# Residue replacements in a nanobody against an oyster GST C-terminal domain protein

The target is a GST C-terminal domain-containing protein from Ostreidae, possibly just one domain of it.

Target sequence: FTQSHQVNMDELNSLASYLGVSSGKLVLDAKEQIPVLKAGNGLTVRGLVSVAKQLVRQSETQELKGTTAEERAAIDQWLEYRVVQVDRSLQEKDVSTVLRDTNAYLSHHVYFVGYQPTLADIILYLGLYRIFEDLTFMEKQKYVHVCRWFSNMQSLFADKMSKKHIAFQRNKIFSGTGH

Starting nanobody, numbered sequentially along the chain: QVQLVESGGGLVQAGGSLRLSCAVSGRTDTIKQMGWFRQAPGKEREFVATIYVDDGDLLYADSVKGRFTISRDTAKNMVFLQMNSLKIEDTALYYCAVSTTGPLSLDDFKESYKYWGQGTQVTVSS

Backbone model:
């Protein structure tokens, strides 16, 4: 687990590829170490979440940000969770907390919000990708629900994002148990 | 279908503050973005600030970040621009505008705004 700022730039380019839109002039702000999307007219959008939302706004799939007020609020909460919890998981205890909490949530949910993939799923897939690269098979057995979710997300997103598929050998795959 | 009326412009000394208001009426349920633009003499109309209706996110031109604040009163269909630390180069005719579509890209941002007010003059003196 190393440079998160370069990872954020790669993630936003992957998102743009998935959406079929140009990432424009995406740069890393030297002072604040955050991604910035610049236009030739001087307009800028700053930060992982704000740039991700801007890319969705420029795509044909604006519904990824939610179609009801309740969905939009829930998606925004998971986007904040990505920045506040996932990106700040610097120690192994913090990573375990993120895995435990997302695993518990996904025991009753197929997607993070609603009944179809949203920007919450995409941003959390991208944010958790490096954690899943380092998971052992014993840990994958421990976190079966988030592993099932991640496997499903990579079947939806990985090829368009040019990401390698992570192996979940011999893991059981669960669908949600709640209604 | 949407009508916009700006108010609150005037003459102010450099370093001073001014608050612009925009009353929005008509088919307000179709609005996706609400914002402010400005036009100085001999220049093209330029973006100042916007609010995205769906999630309340804000966007500012780099030239006004930290000095200007956009806000809205959803109950009254009002949008506001609080302008602090005003500079002579902020002198312009300020327009309230709304979009019923999202922007195609940041480079085409202005073109997505279909409904405009008549403008309110802000003049900053030394």
């Amino acid at each position: 687990f190393t440079q998160s700022h370069q990872v954020n730039m790669d993630e936003l380019n992957s998102l743009a590829s998935y959406l079929g839109v140009s990432s424009g002039k995406l740069v890393l702000d030297a002072k604040e170490q955050i991604p910035v999307l610049k236009a030739g007219n001087g307009l800028t959008v700053r930060g992982l979440v704000s740039v991700a939302k801007q890319l969705v706004r420029q795509s044909e799939t604006q519904e990824l940000k939610g179609t009801t007020a309740e969905e939009r609020a829930a998606i925004d909460q998971w986007l904040e969770y990505r920045v506040v919890q996932v990106d700040r998981s610097l120690q192994e205890k913090d990573v375990s907390t993120v895995l435990r909490d997302t695993n518990a949530y996904l025991s009753h949910h197929v997607y993070f919000v609603g009944y179809q993939p949203t920007l919450a799923d995409i941003i959390l897939y991208l944010g958790l990708y490096r954690i899943f690269e380092d998971l052992t098979f014993m840990e994958k057995q421990k976190y079966v629900h988030v592993c099932r979710w991640f496997s499903n997300m990579q079947s939806l997103f990985a090829d368009k994002m040019s990401k390698k598929h992570i192996a979940f050998q011999r893991n059981k795959i669960f669908s949600g148990t709640g209604h | 279908q949407v009508q916009l009326v700006e108010s609150g412009g005037g003459l102010v000394q450099a370093g001073g503050s001014l608050r612009l208001s925009c009353a929005v009426s008509g088919r307000t349920d179709t609005i996706k973005q609400m914002g402010w633009f400005r036009q100085a003499p001999g220049k093209e109309r330029e973006f100042v600030a916007t609010i995205y209706v769906d999630d309340g996110d804000l966007l500012y031109a780099d030239s006004v970040k930290g000095r200007f604040t956009i806000s809205r009163d959803t109950a009254k269909n009002m949008v506001f621009l609080q302008m602090n630390s005003l500079k002579i180069e902020d002198t312009a005719l300020y327009y309230c505008a709304v979009s019923t579509t999202g922007p195609l890209s940041l480079d085409d941002f202005k073109e997505s705004y279909k409904y405009w007010g008549q403008g309110t003059q802000v003049t900053v003196s030394s």

All structures and binding outcomes here are computed predictions, with no measurements behind them.

## Round 1: Y52E

The binder's Y52, in CDR2, hydrogen-bonds to Q54 and rests against R57, both on a target helix. What happens with glutamate there?

Prediction: The variant is a far poorer predicted binder, with no reliable pose. Glutamate could pair with arginine, but probably cannot replace the ring's broad contact.

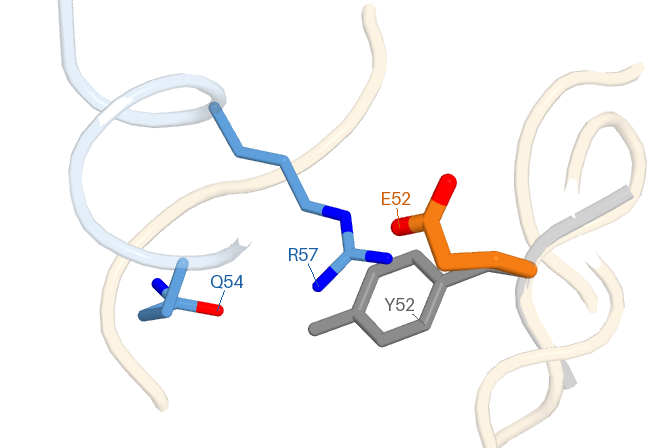
Y52E overlaid on the earlier pose near target Q54 and R57, with the old side chain gray, the new one orange and target residues blue. Dashes in these pictures mark polar contacts in a single prediction; only those that persist from model to model count as bonds in the text.

## Round 2: L59V

CDR2's L59 lies against the target's strand residues L43 and V45. How does valine compare?

Prediction: L59V makes a poorer predicted binder, and its placement is uncertain. Valine is hydrophobic too, but may be too short for this patch.

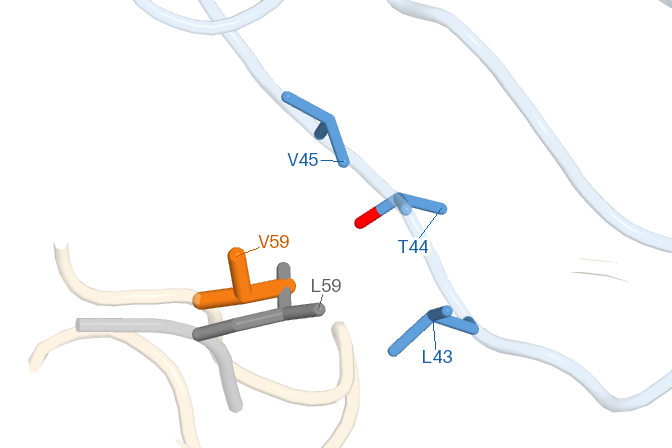
L59V beside target L43, T44 and V45.

## Round 3: Y52D

What if aspartate takes over from Y52, the partner of target Q54 and R57?

Prediction: This is a much poorer predicted binder, without a dependable pose. Like glutamate, aspartate probably leaves the ring's space unfilled.

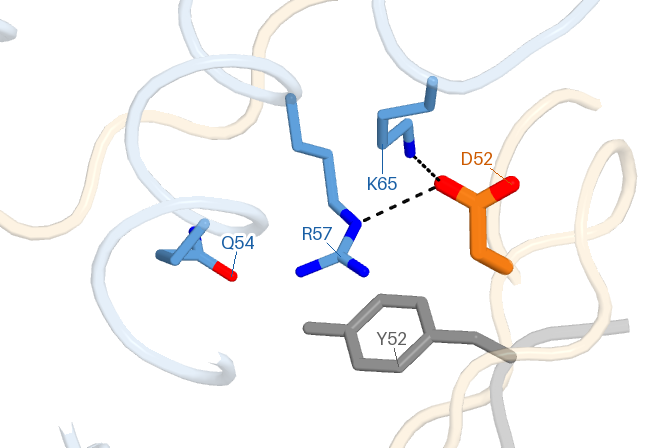
Y52D with target Q54, R57 and K65.

## Round 4: D55P

D55 in CDR2 forms salt bridges with the target's K53, R57 and K65. What does proline do here?

Prediction: The result is a far poorer predicted binder with no settled position. Removing the negative charge likely costs those salt bridges.

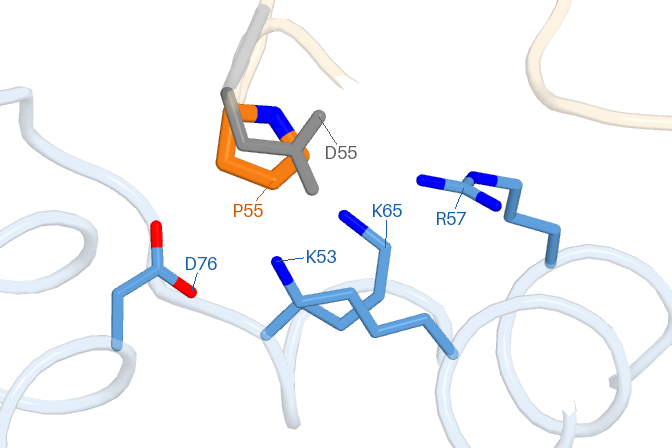
D55P superimposed on the earlier pose, with target K53, R57, K65 and D76.

## Round 5: L104F

L104 in CDR3 only grazes the target's Q58. How does phenylalanine fare?

Prediction: L104F is a better predicted binder and becomes the best design so far. F104 makes a backbone hydrogen bond to target Q54, while the binder's L106 loses contact with target A39. The ring cannot form that bond itself, so it may help by reseating the loop against the helix.

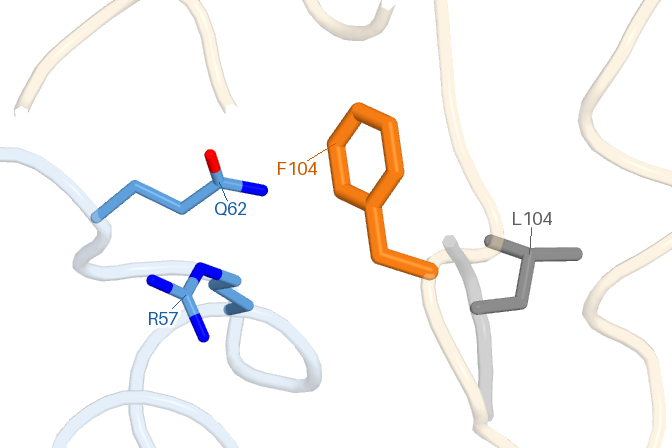
L104F near target R57 and Q62.

## Round 6: P103R

With F104 carried forward, neighbouring P103 has no consistent target contact. What comes of arginine in its place?

Prediction: It gives a much poorer predicted binder that cannot be placed reliably. No lost contact explains this, but proline's rigidity may help shape CDR3.

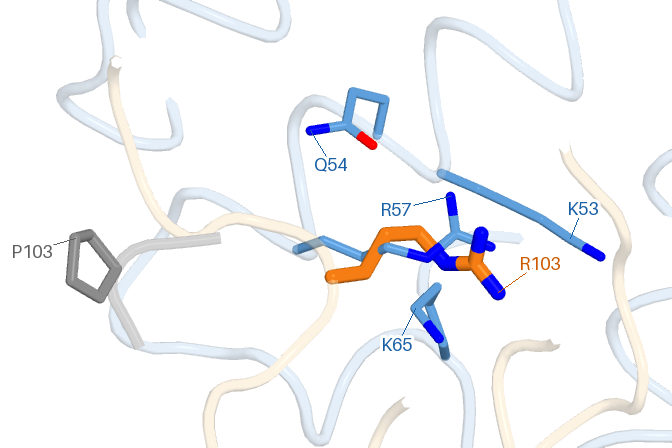
P103R mapped onto the earlier pose, near target K53, Q54, R57 and K65.

## Round 7: F109L

CDR3's F109 leans on the target's L43. What changes with leucine?

Prediction: The variant is a comparable predicted binder, and F109 stays. Leucine still touches L43, the binder's framework K65 gains a hydrogen bond to target T44, and L106 regains target A39. Either hydrophobic side chain seems adequate.

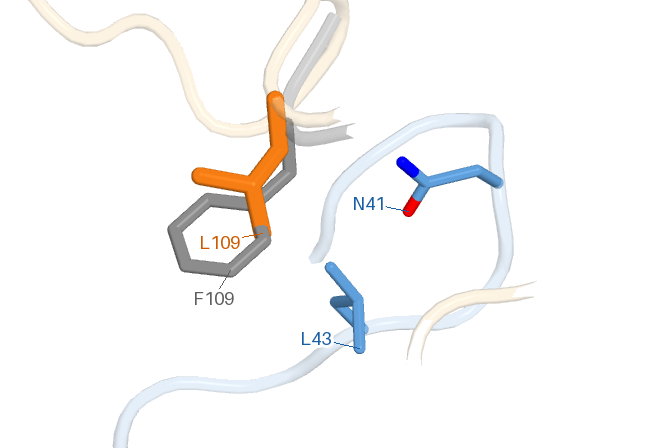
F109L beside target N41 and L43.

## Round 8: G102D

G102 in CDR3 makes no regular contact with the target. How does aspartate behave there?

Prediction: G102D is a far poorer predicted binder, and no trustworthy pose emerges. Contacts offer no explanation, though the loop may need a backbone shape that glycine adopts more easily.

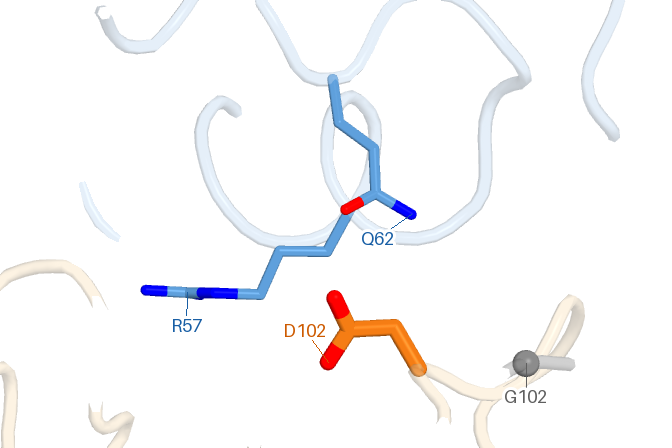
G102D near target R57 and Q62.

## Round 9: S105F

CDR3's S105 brushes the target's Q54 and Q58. What follows from phenylalanine here?

Prediction: A much poorer predicted binder results, its position unresolved. The large, rigid ring may not fit between loop and helix.

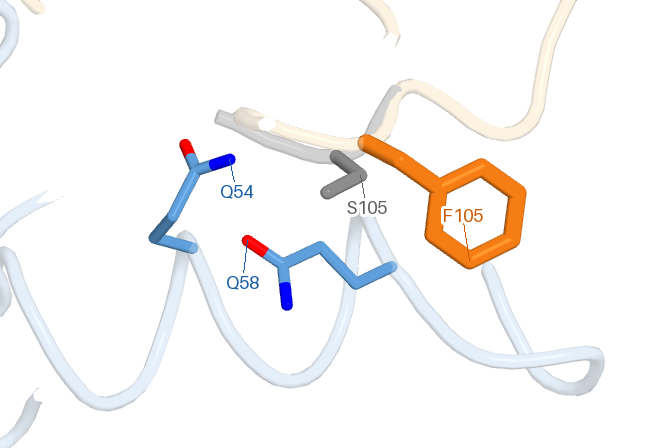
S105F with target Q54 and Q58.

## Round 10: L106H

L106 in CDR3 nestles among the target's L37, L43, V45 and Q54, with backbone hydrogen bonds to N41 and Q58. How does histidine compare?

Prediction: This variant is a far poorer predicted binder, lacking a credible pose. A polar ring probably suits this largely hydrophobic pocket badly.

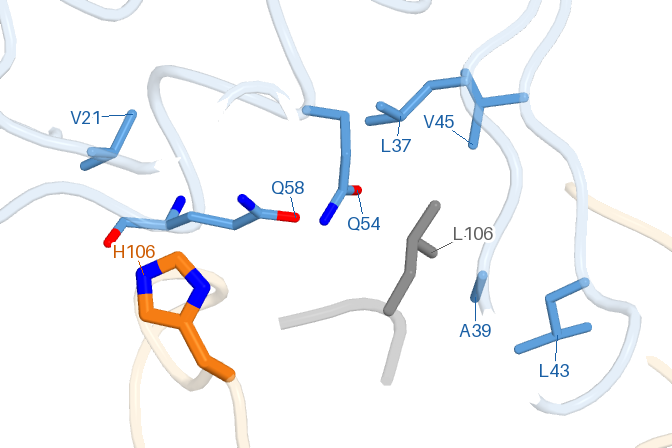
L106H overlaid on the earlier pose, among target residues including L37, L43, V45 and Q54.

## Round 11: D107T

CDR3's D107 touches the target's A39 and hydrogen-bonds to the backbone of G40, in a loop. What does threonine do?

Prediction: D107T is a much poorer predicted binder, with no dependable placement. Its hydroxyl may not reproduce the carboxylate's hydrogen bond.

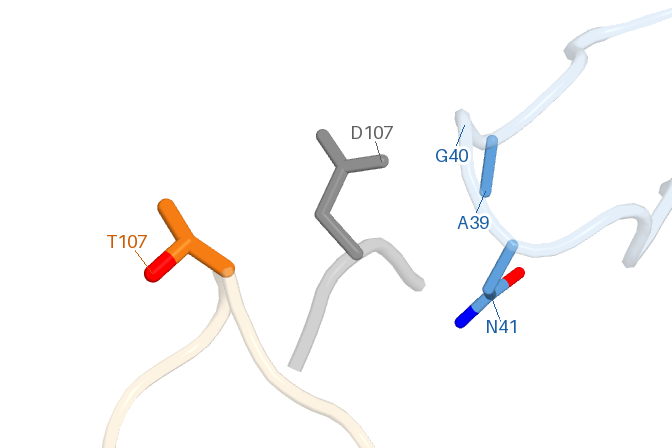
D107T set onto the earlier pose, beside target A39, G40 and N41.

## Round 12: D107Y

And if tyrosine replaces D107, next to the target's A39 and G40?

Prediction: It too yields a far poorer predicted binder and an uncertain pose. Small and large substitutes both fare badly, suggesting that aspartate's charge or geometry matters.

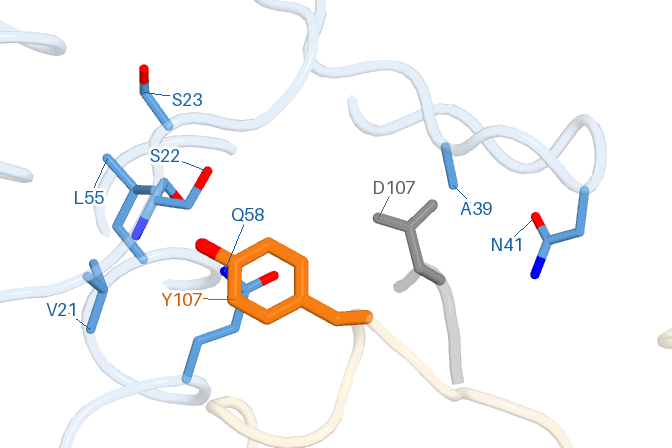
D107Y superimposed on the earlier pose, near target residues including V21, A39, N41 and Q58.

## Round 13: Y52D

Y52 still contacts the target's Q54 and R57. How does aspartate fare now that the binder carries F104?

Prediction: Again it is a much poorer predicted binder with no reliable pose. The CDR3 change apparently cannot compensate for losing tyrosine.

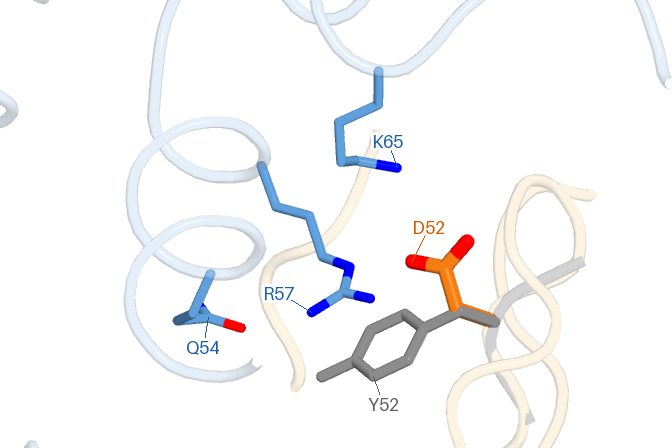
Y52D overlaid on the earlier pose, with target Q54, R57 and K65.

## Round 14: Y52L

What about leucine in place of Y52, facing target Q54 and R57?

Prediction: Y52L is a far poorer predicted binder, also without a clear position. Added charge therefore cannot be the whole problem here. All three substitutes lack tyrosine's ring and hydroxyl, and either could matter.

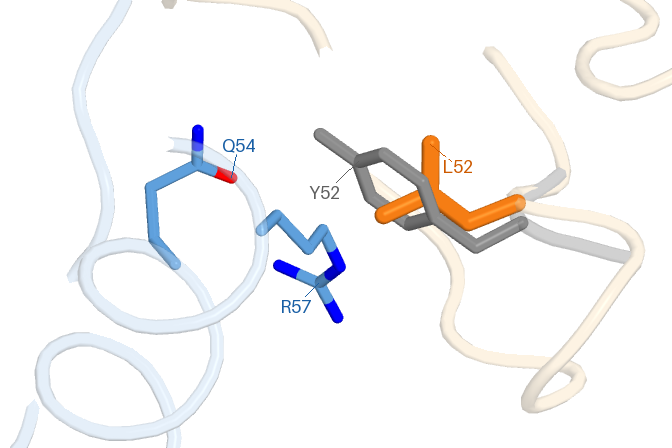
Y52L beside target Q54 and R57.

## Round 15: D55I

D55 pairs with the target's K53, R57 and K65. What is the effect of isoleucine?

Prediction: The design is a much poorer predicted binder, its pose in doubt. Isoleucine and proline are both uncharged, which points to the lost salt bridges as the shared cause.

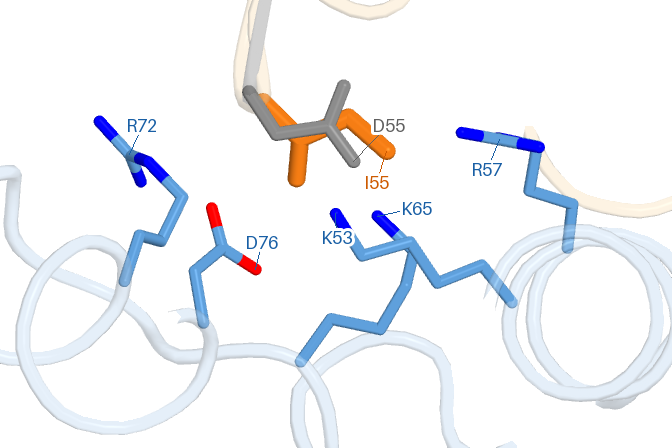
D55I mapped onto the earlier pose, near target K53, R57, K65, R72 and D76.

## Round 16: S105I

S105 has only glancing contact with target Q54 and Q58. How does isoleucine do?

Prediction: S105I is an equally good predicted binder, more or less, and serine is retained. I105 rests on target Q58, and L106 recovers target A39. The position seems to admit moderate bulk, though not phenylalanine's ring.

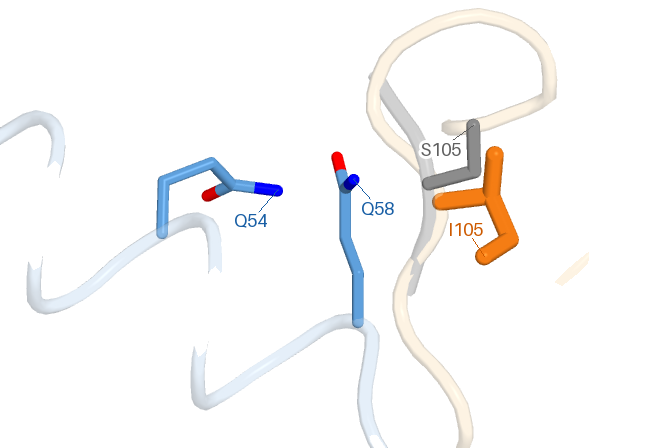
S105I next to target Q54 and Q58.

## Round 17: Q33I

Q33 in CDR1 has no lasting contact with the target. What happens with isoleucine?

Prediction: Q33I is a better predicted binder and joins F104 in the best design so far. I33 makes no consistent target contact either, and L106 loses target V45. Contacts do not explain the gain; isoleucine might support the binding loops from within the nanobody.

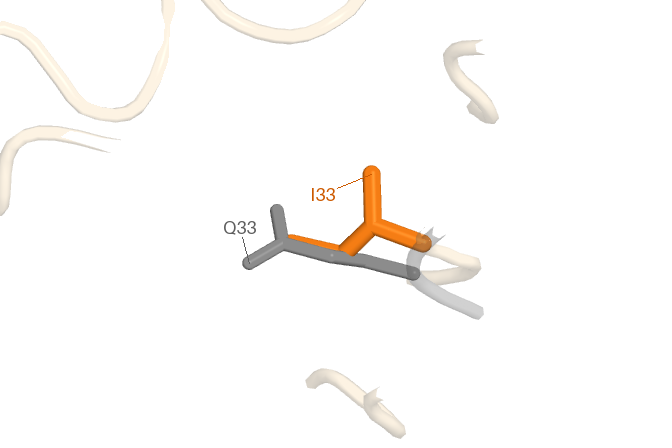
Q33I, with no target residue close enough to be drawn.

## Round 18: P103R

In the design carrying I33 and F104, P103 sits against the target's Q58. How does arginine fare in this setting?

Prediction: It is a poorer predicted binder, by a smaller margin than in round 6, so proline stays. R103 touches target Q58, S59 and E60, forming a salt bridge with E60. The binder's G102 gains a backbone hydrogen bond to target Q62, and L106 regains target V45. These additions do not account for the decline, which may again reflect the loss of proline's rigidity.

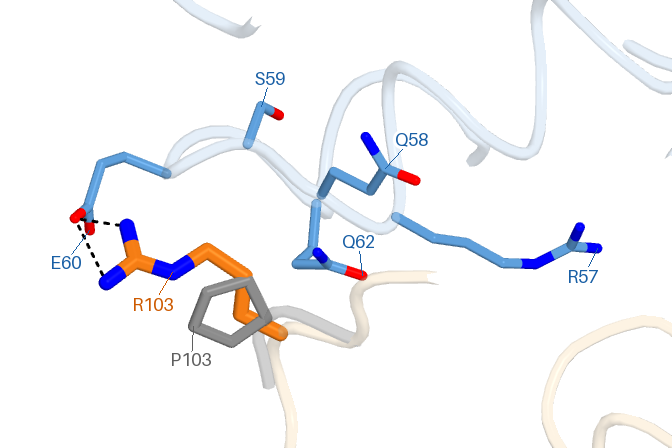
P103R with target R57, Q58, S59, E60 and Q62.

## The final design: Q33I+L104F

The best design overall carries Q33I+L104F. It is a far better predicted binder than the start, with a moderately confident modelled interface.

Final sequence: QVQLVESGGGLVQAGGSLRLSCAVSGRTDTIKIMGWFRQAPGKEREFVATIYVDDGDLLYADSVKGRFTISRDTAKNMVFLQMNSLKIEDTALYYCAVSTTGPFSLDDFKESYKYWGQGTQVTVSS

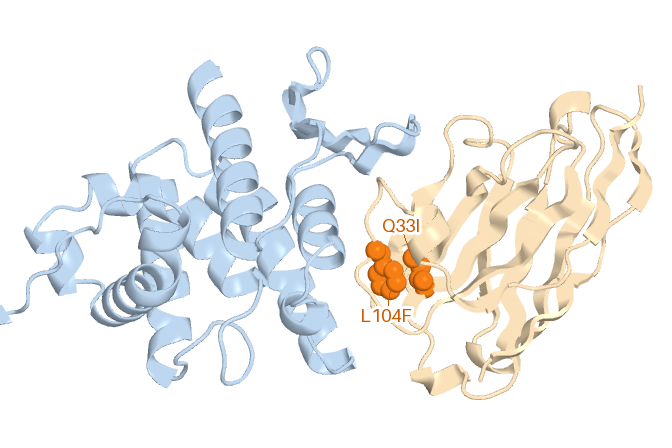
The final complex, with the target pale blue, the binder pale orange and the changed side chains as orange spheres.

## What this target wants from a binder

In CDR2, the predictions favor acidic side chains facing the target's K53, R57 and K65. The binder's D54, D55 and D57 supply them, though only D55 was varied. Position 52 prefers tyrosine, against target Q54 and R57, over acids or leucine.

In CDR3, they favor phenylalanine at 104, which in the final model touches target Q62 and makes backbone hydrogen bonds to Q54 and R57. Leucine at 106 fits against target A39 and Q54. Target L43 takes hydrophobic partners: framework F47, and phenylalanine or leucine at 109.

Away from the steady contacts, isoleucine is favored at 33. L59 and D107 are also worth keeping, although their earlier contacts do not persist in the final model.

The predictions argue against removing D55's charge, placing histidine at 106 or phenylalanine at 105, and trading G102 or P103 for the charged residues tried. Extra contacts alone do not make a better predicted binder.